The site on this target, a flagellar FlbD family protein from the PVC group, posed a mixed chemical problem. It offered a strand whose backbone could take hydrogen bonds, aromatic and aliphatic side chains to be covered, and scattered charges of both signs. The binder was an 88-residue miniprotein. Nothing here was measured: all structures and all effects on binding are predictions.

Target sequence: MIICSDLHGRPLYINPDLLERIEVTPDTQLIFVNGKRMYVTESPETIVERVIEYRRRTGPYGTVPVWRNESLPSDENPNKE

Starting binder: SRFAYLKRIIRALIPMLEGLARGEAEQPEEDLKEYAVERLRRAIREDPDARRRARRMRRYLRRAERAVKNGGLEDVIRFFKDVLRDLN

This is the structural model for those sequences.
């Protein structure tokens, strides 16, 4: 989720994975993949920055260490054949 | 051209309100109508030609407020279209 502000300054929590595009007509509107629209006070540039930061925090390097996944040698050397 | 900035804002507000009439907005209708009037008020303050015509602009704003209060969404859309035509 990213935080945006509605037209009264109240917080909106937006799932960036559902955003299709951003338009400015006359101010920022978020257009979702289902065709619905929300008008927010942040600039498009600010929204993009927040989406990038969201992706960094939720990317493949989150809380799960890569070396602990199925690539470890335990799969290569079972005790039983 | 005269009222260039004001006309640009009004041209953008009309499709927004028409989209609301089609059910495209995820926000309350009253919030978007109120925003449209406030955005008009701000555009009037920012347009140099509009600042020089304060009495005319005040009449537009009164009409906008009446359309929101007494009319439906279609009345608000018609108001903005009428104003855009009047500014040409």
């Amino acid at each position: 989720m990213i935080i945006c502000s509605d037209l009264h300054g109240r917080p909106l929590y937006i799932n960036p994975d559902l955003l299709e595009r951003i338009e400015v007509t006359p101010d920022t509107q978020l257009i979702f993949v289902n065709g619905k629209r929300m008008y927010v006070t942040e600039s498009p540039e600010t929204i993009v920055e927040r989406v990038i930061e969201y992706r960094r925090r939720t990317g493949p390097y989150g809380t799960v260490p890569v070396w602990r996944n199925e690539s470890l040698p335990s799969d290569e050397n079972p005790n039983k054949e | 051209s005269r009222f260039a900035y004001l006309k640009r804002i009004i041209r953008a507000l009309i499709p927004m309100l028409e989209g609301l009439a089609r059910g495209e907005a995820e926000q309350p209708e009253e919030d978007l109508k109120e925003y449209a009037v406030e955005r008009l008020r701000r555009a009037i303050r920012e347009d140099p030609d509009a600042r020089r015509r304060a009495r005319r602009m005040r009449r537009y704003l009164r009409r906008a407020e009446r359309a929101v209060k007494n009319g439906g969404l279609e009345d608000v859309i018609r108001f903005f279209k009428d104003v855009l035509r009047d500014l040409n």

In the starting model, the binder's loop at positions 23–27 ran along target strand residues K36–Y39. Its first helix rested on target T25, P26 and Y39, while its second reached target L7, H8, R10, D27 and Y39. Each mutant was compared with its parent, the best design up to that point.

## Mutant 1: E34D

Applied to the parent, E34D was predicted to be binding-neutral. Binder E34, in the second helix, only grazed target H8, and the shorter aspartate made no lasting contact. Apparently there was little to lose, and the parent was kept.

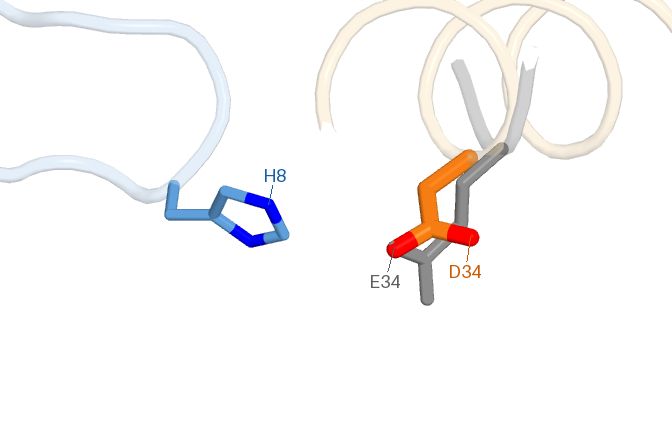
Binder edit E34D beside target H8, with the old side chain in gray, the new one in orange and target residues in blue, as in all close-ups. Throughout, dashed lines are the polar contacts of just the one model drawn; the description keeps to bonds found in a majority of the models.

## Mutant 2: A12G/L13N

Carrying A12G/L13N, the modelled complex appeared far less stable than the parent's. In the first helix, A12 had rested against target T25 and P26, and L13 against P26. The mutant could not be placed reliably on the target. Both edits removed nonpolar surface, and glycine also tends to weaken helices, but their effects could not be separated. Neither was retained.

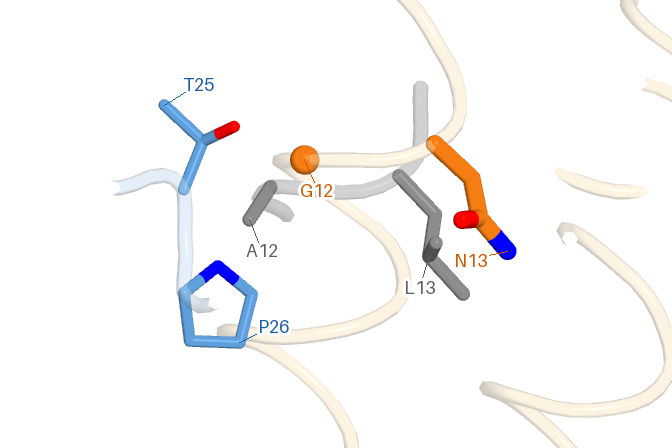
Binder edits A12G/L13N with target T25 and P26.

## Mutant 3: E24L

Adding E24L to the binder was expected to make binding no different. Loop residue E24 had formed both a backbone-to-backbone hydrogen bond and a salt bridge with target R37. Leucine kept the first and lost the second, suggesting that the charge pair was dispensable. The parent stayed unchanged.

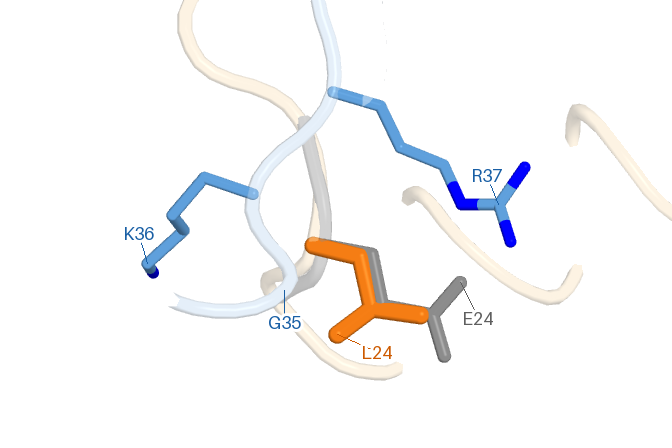
Binder edit E24L with target G35, K36 and R37.

## Mutant 4: D31N

The computed outcome of D31N was a destabilized complex. From the second helix, D31 had lain against target H8, hydrogen-bonded to it and formed a salt bridge with target R10. The mutant gave no dependable binding geometry and was dropped. Asparagine is nearly the same size but uncharged and a weaker hydrogen-bond acceptor, so the carboxylate itself probably mattered.

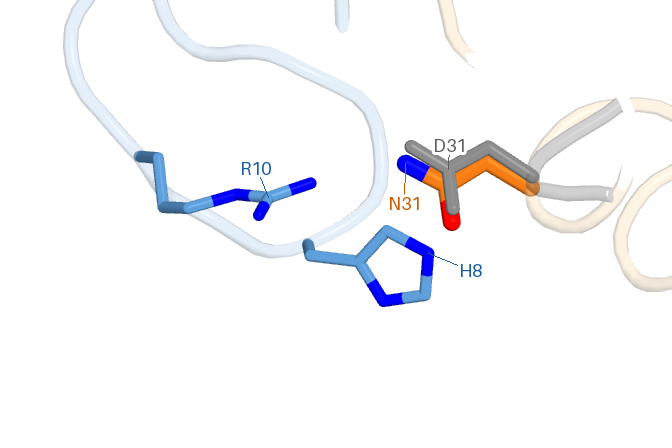
Binder edit D31N with target H8 and R10.

## Mutant 5: Q27G

Introduced into the binder, Q27G compromised the predicted affinity. Loop residue Q27 had fitted against target M38 and Y39 and hydrogen-bonded to the Y39 backbone. With glycine, the binder's placement became uncertain. Removing the side chain presumably cost both interactions and may have loosened the loop, and the edit was not kept.

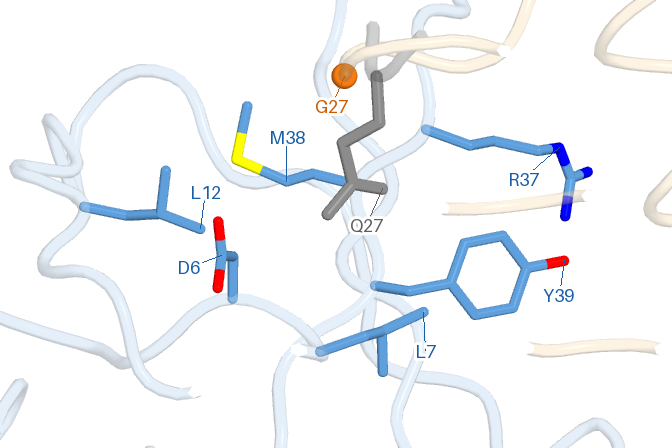
Binder edit Q27G with target M38, Y39 and nearby residues.

## Mutant 6: Q27H

Once Q27H was in the sequence, the expected affinity was lower. Again no trustworthy arrangement of the complex emerged. Histidine can form hydrogen bonds, but its rigid ring may have been unable to reach the backbone of target Y39 as the amide had while also fitting beside M38. The parent retained Q27.

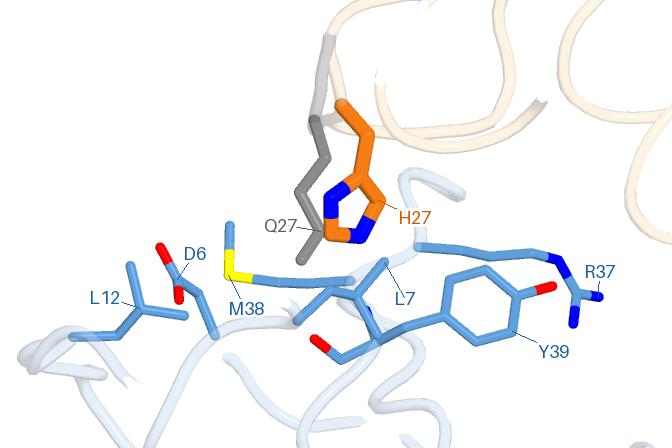
Binder edit Q27H with target M38, Y39 and nearby residues.

## Mutant 7: P15E/E26Y

Applied to the parent, P15E/E26Y was predicted to favor binding. In the loop, E26 had contacted target K36 and M38 and paired its backbone with that of R37. Y26 preserved all of this, extended onto target F32 and added a hydrogen bond to target N34. In the first helix, P15 had made no lasting contact, and E15 just brushed target T25.

The aromatic ring plausibly suited the nonpolar surface of F32 and M38, while removing a proline may have steadied the helix. Neither edit was tested alone, so the gain belonged to the pair. This mutant became the parent.

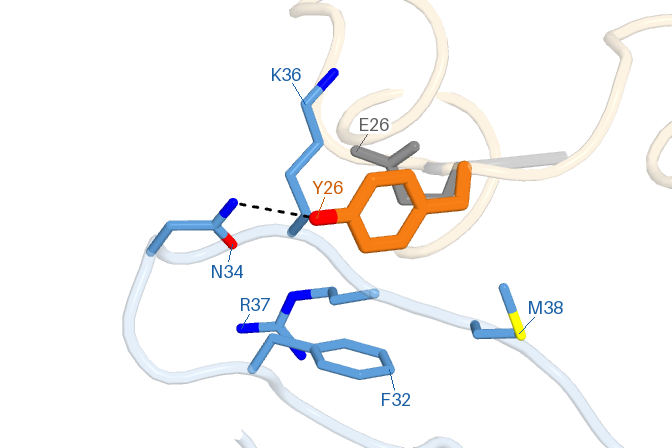
Binder edit E26Y with target F32, N34, K36, R37 and M38.

## Mutant 8: D31L

Carrying D31L, the modelled complex appeared less stable than the parent's. In this parent, D31 touched and hydrogen-bonded to target H8, although it also sat near the like charge of target D6. Leucine removed that repulsion and lay against target L7 and H8, but gave up the hydrogen bond. As with asparagine, losing the carboxylate seemed costly, and D31 stayed.

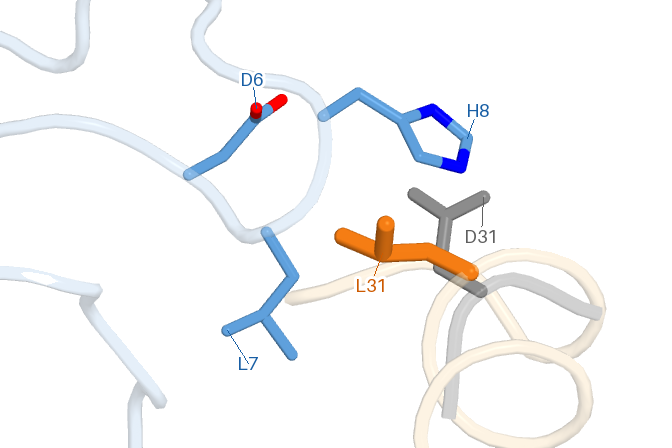
Binder edit D31L with target D6, L7 and H8.

## Mutant 9: E15Y

Adding E15Y to the binder was expected to leave binding about the same. Where E15 had skimmed target T25, tyrosine reached target E23, T25, Q29 and R37, but only glancingly. This helix position seemed too peripheral for a larger side chain to help, and E15 was kept.

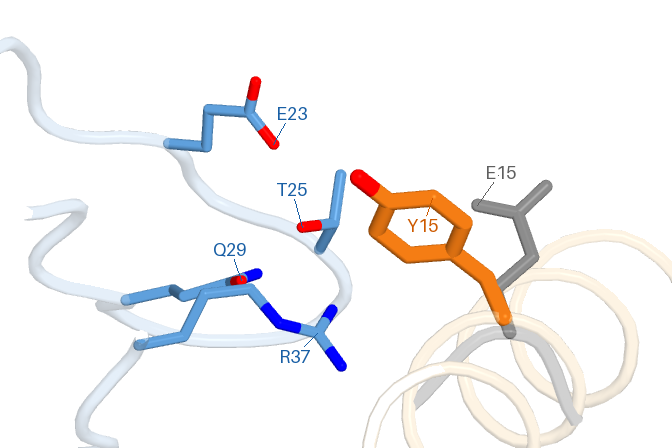
Binder edit E15Y with target E23, T25, Q29 and R37.

## Mutant 10: A25E

The computed outcome of A25E was a less stable complex. Loop residue A25 had made only marginal contact with target K36 and R37. Glutamate settled against target R37 and Y39 without forming a salt bridge, and binder L32 lost its contact with Y39. Partly burying an unpaired charge may have outweighed the added contact, and the edit was discarded.

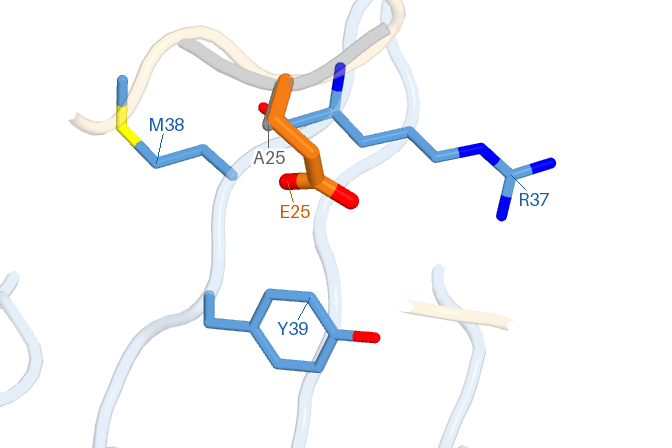
Binder edit A25E with target R37, M38 and Y39.

## Mutant 11: E24A

Introduced into the binder, E24A lowered the predicted affinity. In this parent, E24 showed only its backbone hydrogen bond to target R37, which alanine preserved, so the contacts did not explain the loss. Since leucine had been tolerated in an earlier parent, side-chain length may have mattered more than charge. E24 remained.

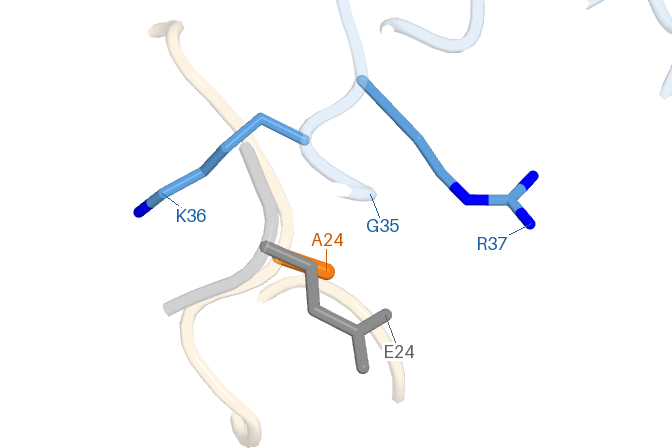
Binder edit E24A with target G35, K36 and R37.

## Mutant 12: Q27N

Once Q27N was in the sequence, the expected affinity was much higher. Like glutamine, asparagine lay against target M38 and Y39 and hydrogen-bonded to the Y39 backbone, so no new contact accounted for the large gain. An amide one methylene shorter may have made the same bond with less strain or less loss of flexibility. A preference for a compact amide would also fit the losses with glycine and histidine. This mutant became the parent.

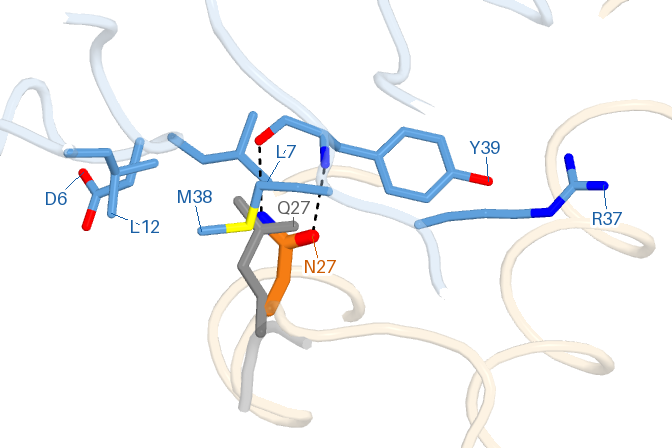
Binder edit Q27N with target M38, Y39 and nearby residues.

## Mutant 13: R39I

Applied to the parent, R39I was predicted to disfavor binding. Binder R39, in the second helix, had lain over target P26 and D27 and formed a salt bridge with D27. Isoleucine kept only the P26 contact. Binder Y35 gained contact with target D27, but binder A12 and L13 both came away from P26. The charge pair may have helped seat both helices on this target loop, and R39 was retained.

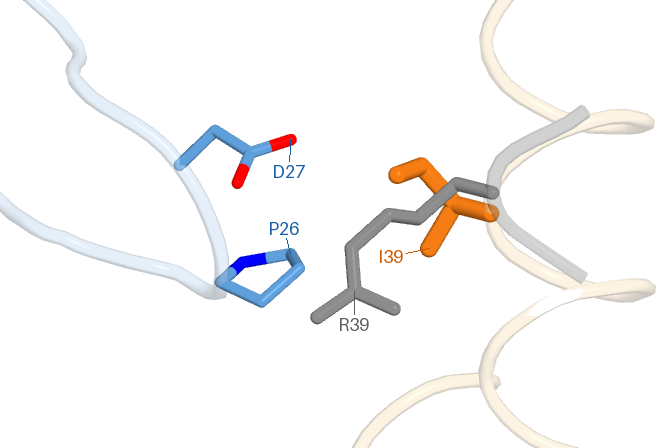
Binder edit R39I with target P26 and D27.

## Mutant 14: L13Y/E24H

Carrying L13Y/E24H, the modelled complex appeared far less stable than the parent's. Y13 traded leucine's contact with target P26 for a hydrogen bond to target D27, while H24 kept the backbone bond to target R37. Binder Y35 gained contact with target D27, but binder I9 lost P26, and A12 lost both T25 and P26. The bulky tyrosine may have pushed the first helix away, although histidine's share of the loss was unknown. Both edits were dropped.

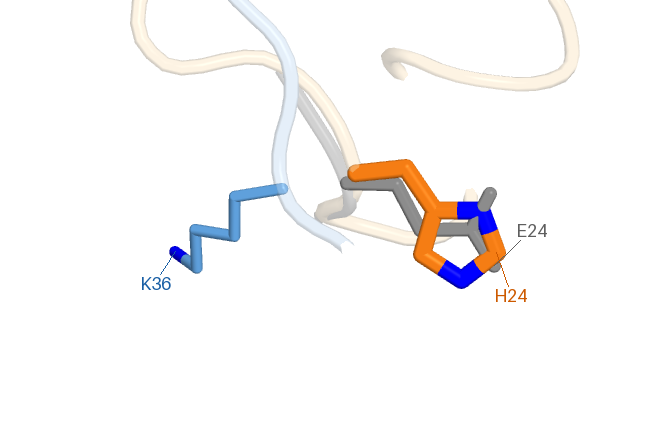
Binder edit E24H with target K36.

## Mutant 15: A25Y

Adding A25Y to the binder was expected to make binding tighter. A25 had hardly reached target R37, whereas tyrosine lay against target Q29, R37 and Y39 and hydrogen-bonded to Q29. Binder Y35 also gained contact with target D27 and Y39, though binder A12 lost target T25. Unlike glutamate, a neutral ring with a polar tip could cover this surface without burying a charge, which may explain their opposite outcomes. This mutant became the parent.

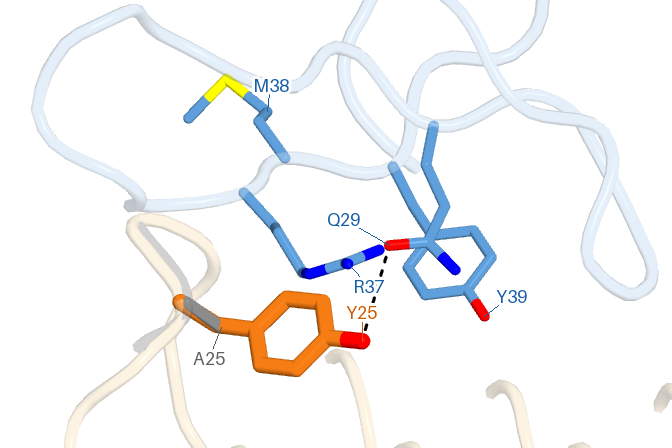
Binder edit A25Y with target Q29, R37, M38 and Y39.

## Mutant 16: A12T/D31L

The computed outcome of A12T/D31L was a destabilized complex. T12 added target T25 to alanine's contact with P26, but binder L13 lost its own contact with P26. L31 again lay against target L7 and H8, escaping the like charge of D6 but forfeiting the hydrogen bond to H8 and the salt bridge with R10. D31L had been unfavorable alone and probably contributed, leaving the effect of A12T unresolved. Neither edit was kept.

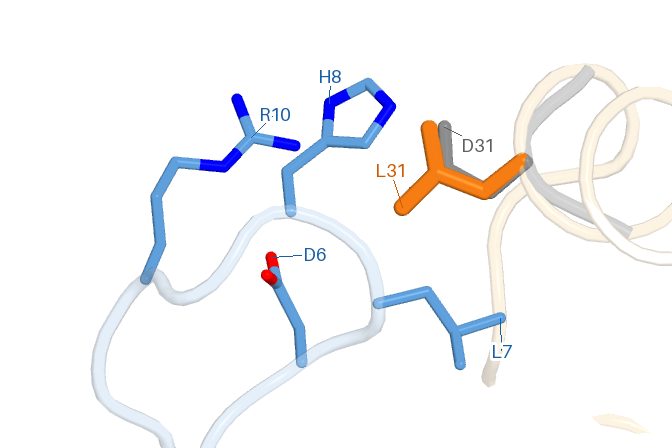
Binder edit D31L with target D6, L7, H8 and R10.

## Mutant 17: L32Y

Introduced into the binder, L32Y severely compromised the predicted affinity. L32, in the second helix, had rested on target Y39, and tyrosine touched both Y39 and target L7. Elsewhere, binder N27 lost its close fit against Y39, binder G23 lost its backbone hydrogen bond to target K36, and binder L13 left target P26. The ring was probably too large for this space and shifted the binder, so L32 stayed.

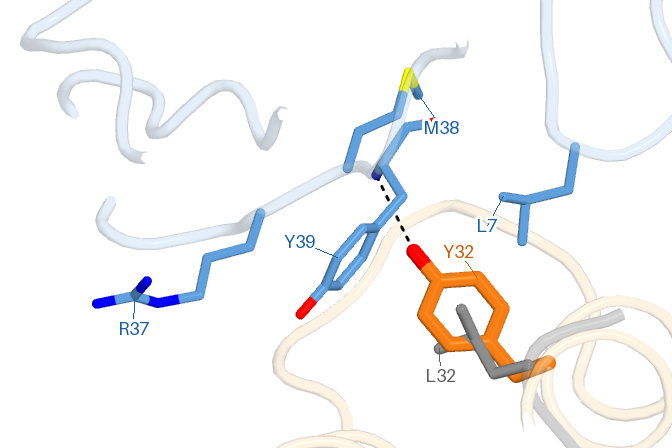
Binder edit L32Y with target L7, R37, M38 and Y39.

## What the target favored

The best design was mutant 15, which carried P15E/A25Y/E26Y/Q27N. Its interface was modelled with confidence, and it was predicted to bind far better than the starting binder.

Final binder: SRFAYLKRIIRALIEMLEGLARGEYYNPEEDLKEYAVERLRRAIREDPDARRRARRMRRYLRRAERAVKNGGLEDVIRFFKDVLRDLN

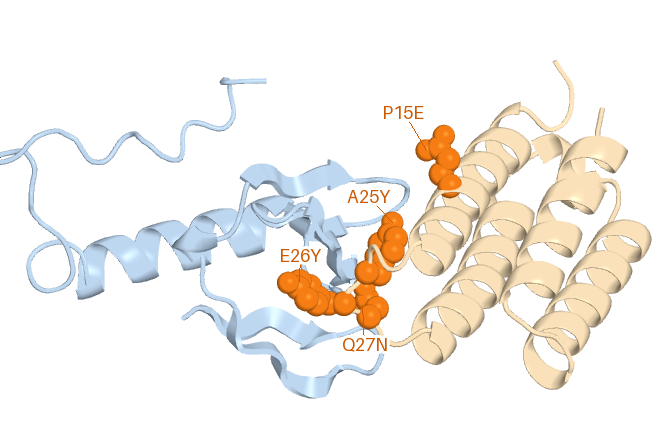
The whole final complex, with the target in pale blue, the binder in pale orange and the side chains that differ from the start as orange spheres.

The predictions favored a binder loop held along the target strand by backbone hydrogen bonds, from position 23 to K36 and from positions 24 and 26 to R37. On that loop they favored tyrosine at 25, covering target Q29, R37 and Y39, and a short amide at 27, bonded to the backbone of target Y39. Tyrosine at 26, against target F32, K36 and M38, was supported only together with P15E.

In the helices, the models favored a carboxylate at 31 facing target H8 and R10, arginine at 39 paired with target D27, and leucine at 32 on target Y39. Small or aliphatic residues at 12 and 13 appeared to suit target P26, although they were changed only in double mutants. Binder M16, Y35 and R42 also made contacts but were never varied, while positions 15 and 34 each tolerated a substitution.

The predictions argued against removing the charge at 31 or 39, and against alanine at 24, glutamate at 25, glycine or histidine at 27, and tyrosine at 32. Added contact tended not to help when it displaced established interactions.